# Editing a minibinder against a ChsH2 OB-fold protein

The target, a ChsH2 C-terminal OB-fold domain-containing protein from Mycobacteriales: MSMSSAEPALYQVDSRGVPILYGARDSTGFVSFPYQGAGSLLTGEDGTALRRVRLSGRGRIVARATVHRHPAGDIAVPFTVASIVLEEGPLVRGILAGAGYGAVGDNVRATTVAVPESGNTVCELRFEVVSEEGPR

The starting minibinder, 87 residues long: MKIELRIFKDGELKYLVTYEGPDGEELSGPLSELFDFLNIFDNADISKDKTFEFPVYKKGVLTKKVKYSATAEVEGDIITLFLKRLN

Folding the sequences together gives this model.
């Protein structure tokens, strides 16, 4: 039942472990990630009015790097790090999940991998390839 | 563009990485994340020779910094980095 984010500064998780990503939108409509507003939301201060917005978590892979070999014996290989442009605009980097890692151009969505820990579940952020249309 | 990156440290192959991304742009994005993750150096631009410092921790305490020079060779889609310890 208790689920927590492995990186609360980047994302939250709901009770089902679904990631919740917040960005900052400025007055021109430009969106950045992550939202850095913990205790410092400035809507009541000077001329900068950043709004927290929930991002969809969907994006497209624009680059990837797969590590096949490294000297640390406790890190499982292979794994793939991707650069992903979120549909709201921000570029983010994340680890791809699932079998058959994605390719450049593939659509992805934010997801988590659960790691049980002392009566809690810690959710690590991943991105997984999704179908553009779904099943026929 | 697709690139195979081979990284040697002090003459020994330590990393094998394949990259796919746009030509000449964003090349360093996922590679920079990988270098940070792999604890090599934070701004490894594989198209340029660089020196960098790598912190060494023992029991959570920084004990020294090691320096590496980086030399690159490019042959087709293969980039080979040679990292040589300087201190």
């Amino acid at each position: 039942m208790s689920m927590s984010s492995a990186e609360p500064a980047l994302y939250q998780v709901d009770s089902r472990g679904v990631p919740i990503l917040y960005g900052a939108r400025d007055s021109t409509g430009f969106v950045s990630f992550p939202y850095q507003g913990a205790g410092s939301l400035l809507t009541g201060e000077d001329g900068t009015a950043l709004r927290r917005v929930r991002l969809s978590g969907r994006g497209r892979i624009v680059a990837r790097a797969t590590v096949h070999r490294h000297p640390a014996g406790d890190i499982a290989v292979p794994f793939t790090v991707a650069s992903i442009v979120l549909e709201e605009g921000p570029l983010v980097r994340g680890i791809l999940a699932g079998a058959g890692y994605g390719a450049v151009g593939d659509n992805v969505r934010a997801t988590t991998v659960a790691v049980p820990e002392s009566g809690n579940t810690v959710c690590e952020l991943r991105f997984e390839v999704v179908s553009e249309e779904g099943p026929r | 563009m697709k690139i195979e990156l081979r990284i040697f440290k002090d003459g020994e192959l330590k990393y094998l990485v394949t990259y796919e991304g746009p030509d000449g742009e964003e090349l360093s994005g996922p590679l920079s994340e990988l270098f940070d993750f792999l604890n090599i150096f934070d701004n490894a631009d594989i198209s340029k020779d660089k020196t960098f410092e790598f912190p060494v921790y023992k029991k959570g305490v920084l004990t020294k910094k090691v320096k590496y020079s980086a030399t690159a060779e490019v042959e087709g889609d293969i980039i080979t980095l040679f990292l040589k310890r300087l201190n």

The binder's second strand pairs with the target strand running from Arg64 to Arg69, while its first helix lies against target residues including Phe79, Val81 and Arg93. All structures and binding changes come from a prediction model's assessment of each interface, not from measurement.

Each mutant is made from and compared with the template, the best design so far. Residues belong to the binder unless marked as the target's.

## Asparagine in place of Glu20

Glu20, on the pairing strand, forms a salt bridge and a backbone hydrogen bond with target Arg64 and touches target Val104. What does removing its charge do?

Result: Predicted affinity is about the same, and the template stays. Asn20 keeps the backbone bond and the packing, so the salt bridge appears dispensable.

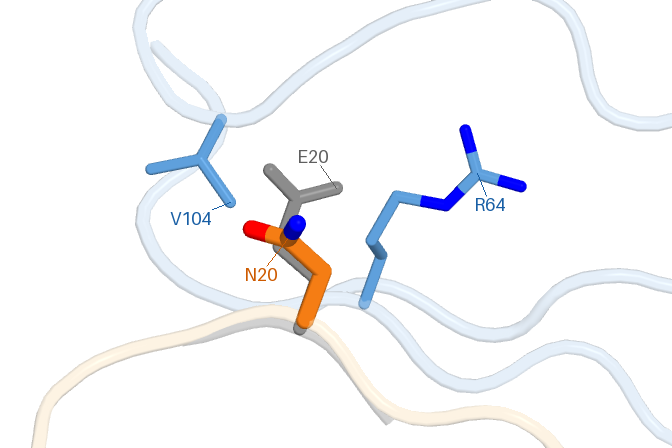
Asparagine (orange) in place of Glu20 (gray), with target Arg64 and Val104 (blue). Throughout, dashed lines are the polar contacts of just the one model drawn; the text counts only contacts that most of the models share.

## Tyrosine in place of Gly21

Gly21 ends the strand, grazing target Val62, Ala63 and Val104. How does an aromatic ring fare here?

Result: The mutant is predicted to bind more weakly and cannot be placed reliably. The position may need glycine's small size or flexibility.

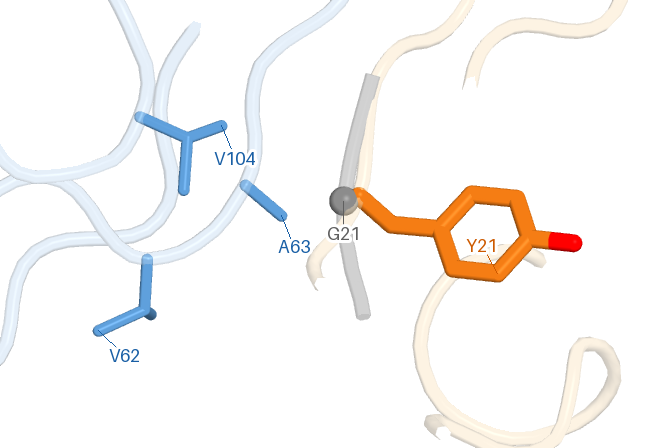
Tyrosine in place of Gly21, with target Val62, Ala63 and Val104.

## Leucine in place of Pro22

Pro22, in the following loop, lightly brushes target Val62 and Ala63. What does leucine do?

Result: The edit is predicted to impair binding, and the pose is uncertain. Proline's rigid ring may help shape the loop.

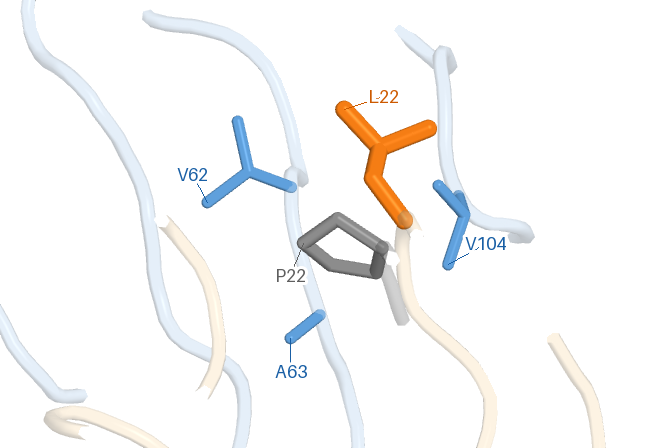
Leucine in place of Pro22, with target Val62, Ala63 and Val104.

## Threonine in place of Tyr15, arginine in place of Tyr19

Tyr15 rests on target His70 and Pro71, and Tyr19 on target Ala63. What follows when both strand residues change?

Result: Predicted affinity is lower, with no dependable pose. Lost aromatic packing is a plausible cause, though neither edit is isolated.

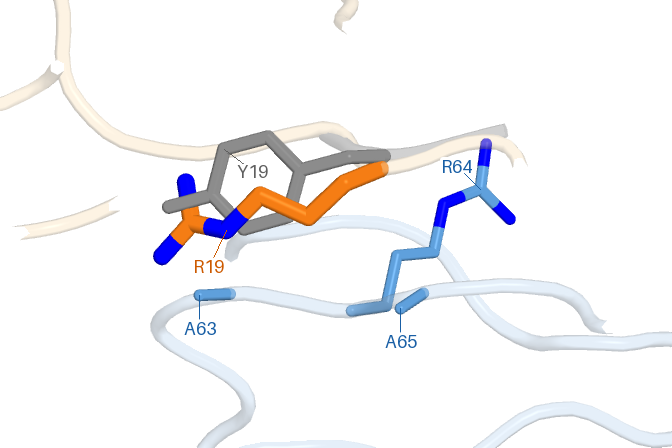
Arginine in place of Tyr19, with target Ala63, Arg64 and Ala65.

## Glutamate in place of Tyr19, tyrosine in place of Glu33

Tyr19 touches target Ala63, while Glu33 on the helix makes a salt bridge with target Arg93. What if they trade side chains?

Result: By the model, this mutant is less likely to bind. Its placement is unclear, and either lost packing or lost charge pairing could be responsible.

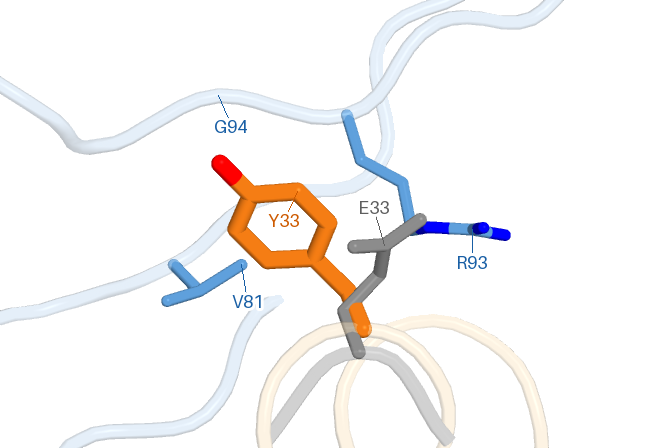
Tyrosine in place of Glu33, with target Val81, Arg93 and Gly94.

## Aspartate in place of Leu13, tyrosine in place of Pro30

Leu13 on the strand lies against target Arg69, and Pro30 on the helix against target Ala63 and Ser83. How does this pair fare?

Result: Predicted affinity is far lower, and no reliable pose emerges. Tyrosine may crowd the helix contact, or aspartate may suit the strand poorly.

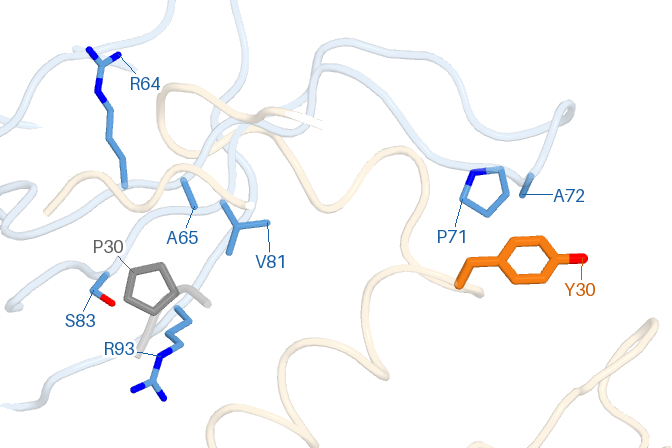
Tyrosine in place of Pro30, overlaid on the earlier pose, with target residues including Val81, Ser83 and Arg93.

## Leucine in place of Val17

Val17, midway along the strand, meets target Val67. What does a longer hydrophobic side chain do?

Result: Predicted binding is essentially unchanged, so valine stays. Leu17 meets the same target valine, apparently exchanging one nonpolar contact for an equivalent one.

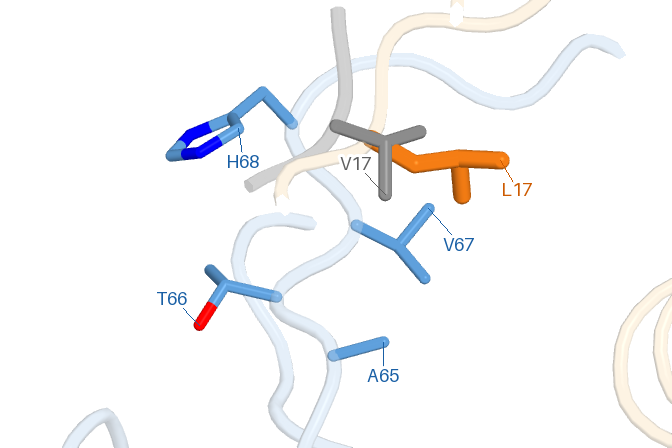
Leucine in place of Val17, with target Ala65 through His68.

## Alanine in place of Leu13, methionine in place of Glu20

Leu13 touches target Arg69, and Glu20 contacts target Arg64 and Val104. What comes of editing both ends of the strand?

Result: The pair is predicted to diminish binding, leaving the pose unresolved. Since asparagine is tolerated at position 20, the lost salt bridge alone is an unlikely cause.

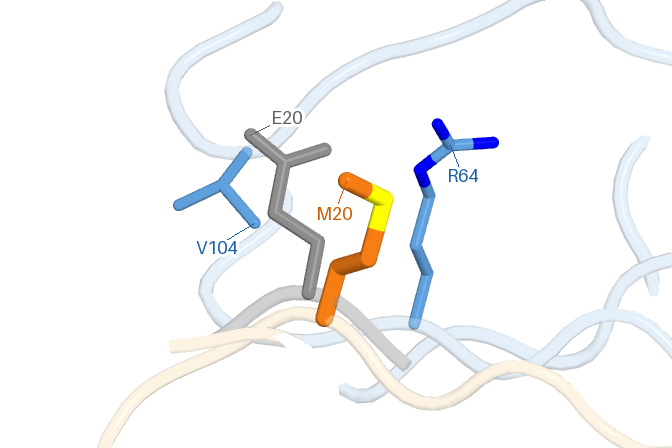
Methionine in place of Glu20, with target Arg64 and Val104.

## Serine in place of Glu26

Glu26 sits in a loop and only skims target Leu91. What does a small, neutral residue do there?

Result: The mutant is predicted to bind much more tightly and becomes the template. Ser26 makes no lasting target contact, but the helix contacts change. Glu33 leaves target Arg93 and hydrogen-bonds to target Ser83, while Phe37 trades target Phe79 for target Arg64 and Ala65. The loop may let the helix settle differently, though the contacts do not show how.

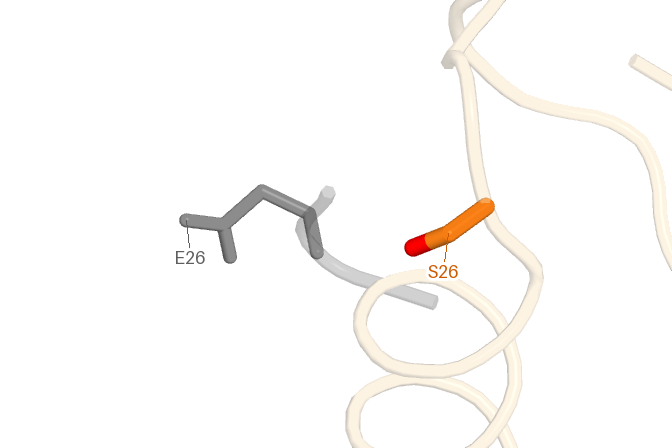
Serine in place of Glu26, with the old binder overlaid on the new pose.

## Isoleucine in place of both Phe41 and Val66

Neither Phe41 on the helix nor Val66 on the fifth strand consistently touches the target. What do two isoleucines do?

Result: Predicted affinity is higher, and both edits join the template. Ile41 nestles against target Phe79 and Val81, Glu33 regains its salt bridge with target Arg93, and Ile66 stays off the interface. The new hydrophobic contact is a plausible reason, but neither edit is tested alone.

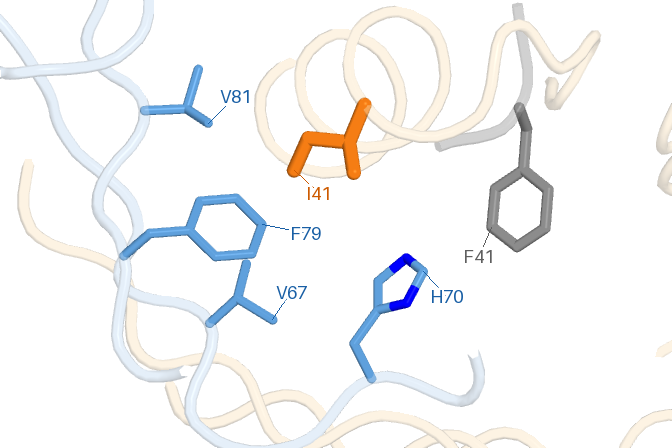
Isoleucine in place of Phe41, old binder overlaid on the new pose, with target Val67, His70, Phe79 and Val81.

## Serine in place of Lys14, arginine in place of Tyr15

Both old residues touch target Pro71. Lys14 also makes a backbone hydrogen bond to target His70, against which Tyr15 rests. How do the replacements fare?

Result: They are predicted to impair binding. Ser14 hardly reaches the target, Arg15 keeps only target Pro71, and Asp42 loses its hydrogen bond to target His70. The hold on this target loop seems to loosen.

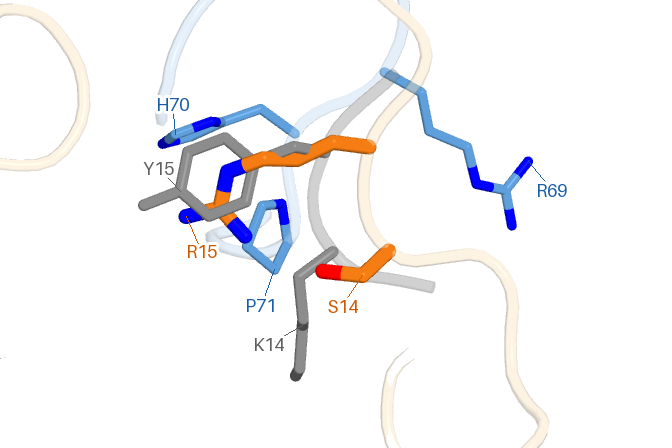
Serine in place of Lys14 and arginine in place of Tyr15, with target Arg69, His70 and Pro71.

## Glutamate in place of Asp36, alanine in place of Phe37

Asp36 forms a salt bridge with target Arg93, and Phe37 covers target Arg64, Ala65, Val81, Ala82, Ser83 and Arg93. What do these helix edits do?

Result: The mutant is far less likely to bind, by the model. Neither new residue holds a target contact, the pose shifts, and Glu33 and Ile40 lose contacts too. Alanine probably cannot fill the ring's space, though glutamate may contribute.

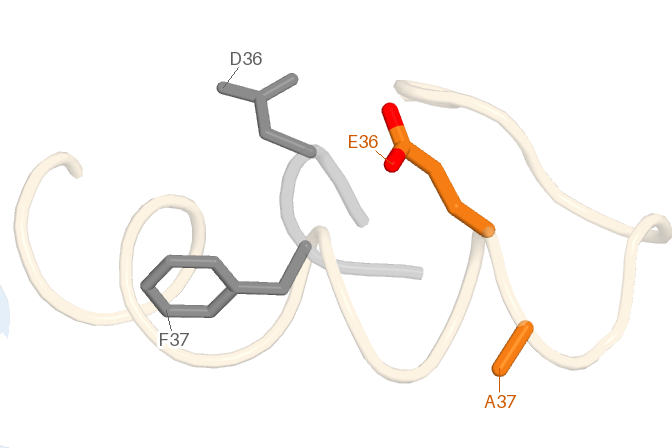
Glutamate in place of Asp36 and alanine in place of Phe37, old binder overlaid on the new pose.

## Valine in place of Glu33, leucine in place of Ile41

Glu33 bonds with target Ser83 and Arg93, while Ile41 sits on target Phe79 and Val81. What happens when both change?

Result: Predicted affinity is much lower. Both new residues merely graze the target, and Phe37 loses target Arg64 and Ala65. Valine cannot make glutamate's polar bonds, and leucine branches differently from isoleucine, so either could unsettle the helix.

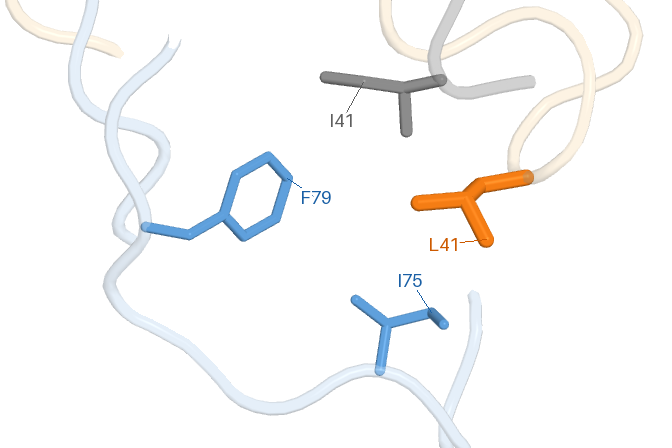
Leucine in place of Ile41, old binder overlaid on the new pose, with target Ile75 and Phe79.

## Isoleucine in place of Val17

Val17 now touches target Ala65 and Val67. What does isoleucine's extra carbon do?

Result: The edit is predicted to boost binding and is carried forward. Ile17 keeps both contacts, and Ile40 gains one with target Val81. Unlike leucine, which made little difference on an earlier template, isoleucine adds bulk while keeping valine's strand-favoring branch near the backbone, which may explain the gain.

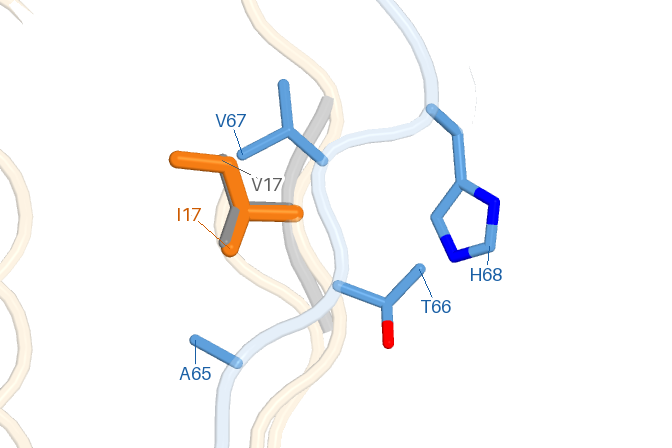
Isoleucine in place of Val17, with target Ala65 through His68.

## Aspartate in place of Ile40

Ile40 on the helix lies against target Val81 and Arg93. How does a negative charge fare beside that arginine?

Result: The mutant is predicted to bind far more weakly. Asp40 loses the valine contact and scarcely reaches the arginine, suggesting that this position needs nonpolar bulk.

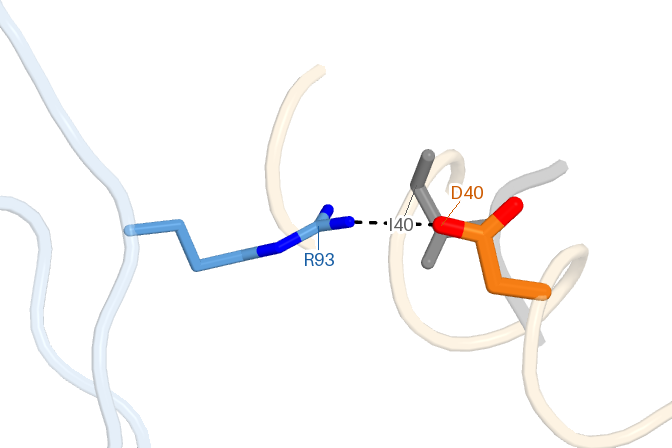
Aspartate in place of Ile40, old binder overlaid on the new pose, with target Arg93.

## Aspartate in place of Phe37

Phe37 spans the target patch around Ala65, Val81 and Arg93. What does aspartate do here?

Result: It is predicted to diminish binding. Asp37 makes no stable contact, and the pose shifts, bringing Leu31 onto the target while Lys14, Glu33 and Asp36 lose contacts. As with alanine, the missing ring probably leaves the helix without its anchor.

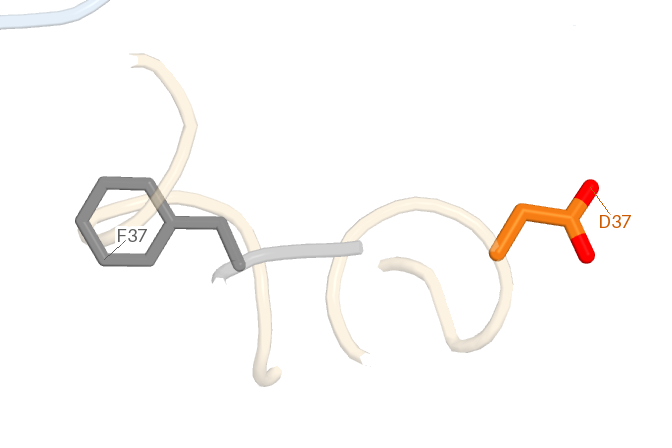
Aspartate in place of Phe37, old binder overlaid on the new pose.

## Arginine in place of Lys65

Lys65, on the fifth strand, has no regular target partner. What does another positive residue do?

Result: Predicted affinity holds about level, and lysine stays. Arg65 is also off the interface, which probably explains the indifference.

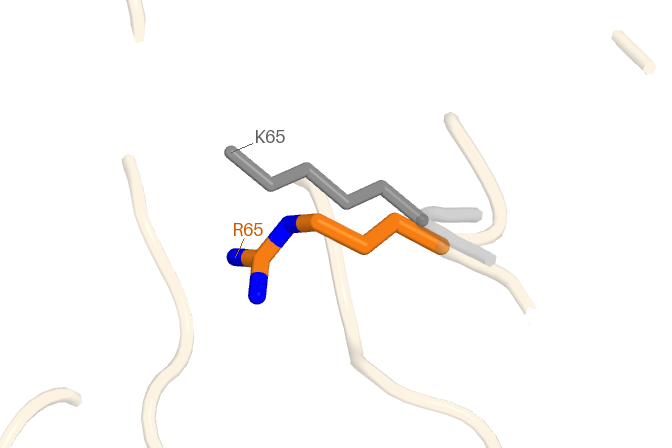
Arginine in place of Lys65.

## Asparagine in place of Ile17

Ile17 rests on target Ala65 and Val67. How does a polar residue of similar size fare?

Result: The edit is predicted to impair binding severely, and no trustworthy pose remains. An amide likely suits this nonpolar patch far less than valine, leucine or isoleucine.

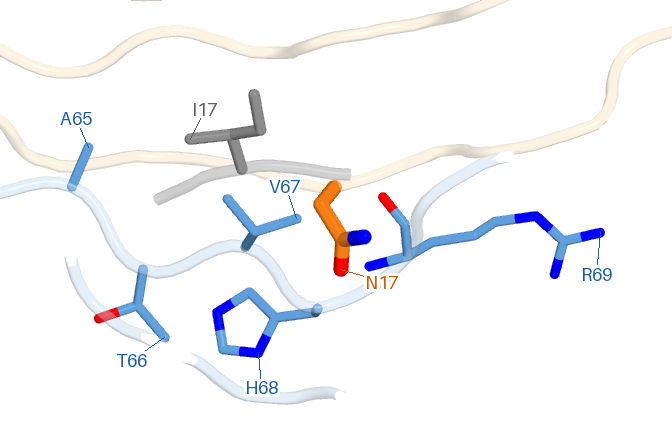
Asparagine in place of Ile17, overlaid on the earlier pose, with target Ala65 through Arg69.

## Threonine in place of Pro22

Pro22 still just brushes target Val62 and Ala63. What does threonine do in this loop?

Result: Predicted affinity is far lower. Thr22 gains packing and a backbone hydrogen bond with target Val62, but Glu33 loses its salt bridge to target Arg93, Asp36 its packing there, and Phe37 its contact with target Arg64. Together with the leucine mutant, this suggests that proline helps position the helix.

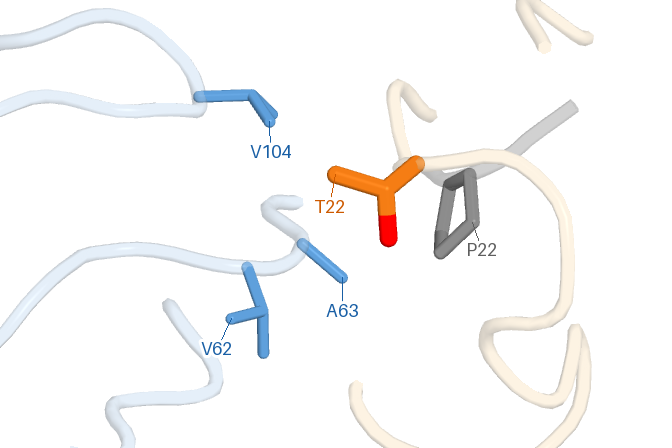
Threonine in place of Pro22, with target Val62, Ala63 and Val104.

## The best design

The best design carries serine in place of Glu26 and isoleucine in place of Val17, Phe41 and Val66. It is predicted to bind far more tightly than the start, with a confidently modelled interface.

Its sequence: MKIELRIFKDGELKYLITYEGPDGESLSGPLSELFDFLNIIDNADISKDKTFEFPVYKKGVLTKKIKYSATAEVEGDIITLFLKRLN

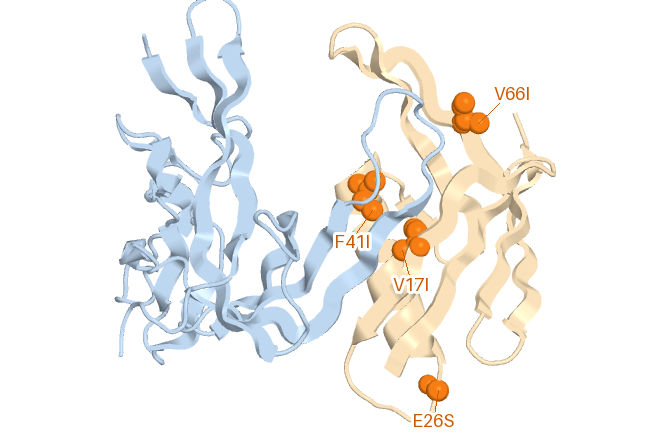
The final complex, with the target pale blue, the binder pale orange and the changed side chains as orange spheres.

## What this target wants

The predictions favor a strand whose backbone pairs with the target through positions 16, 18 and 20. Position 17 needs a hydrophobic side chain, with isoleucine the best of those tried, whereas charge at 20 seems optional. Tyrosines at 15 and 19 look worth keeping, although they are changed only in double mutants.

On the helix, the predictions favor aromatic Phe37 and nonpolar Ile40 and Ile41 around target Val81, with acidic Glu33 and Asp36 beside target Arg93 and Asp42 beside target His70. Between strand and helix, they favor Gly21, Pro22 and Ser26. They argue against short polar or charged side chains at 17, 37 and 40, and against gaining a loop contact at the expense of the helix's fit.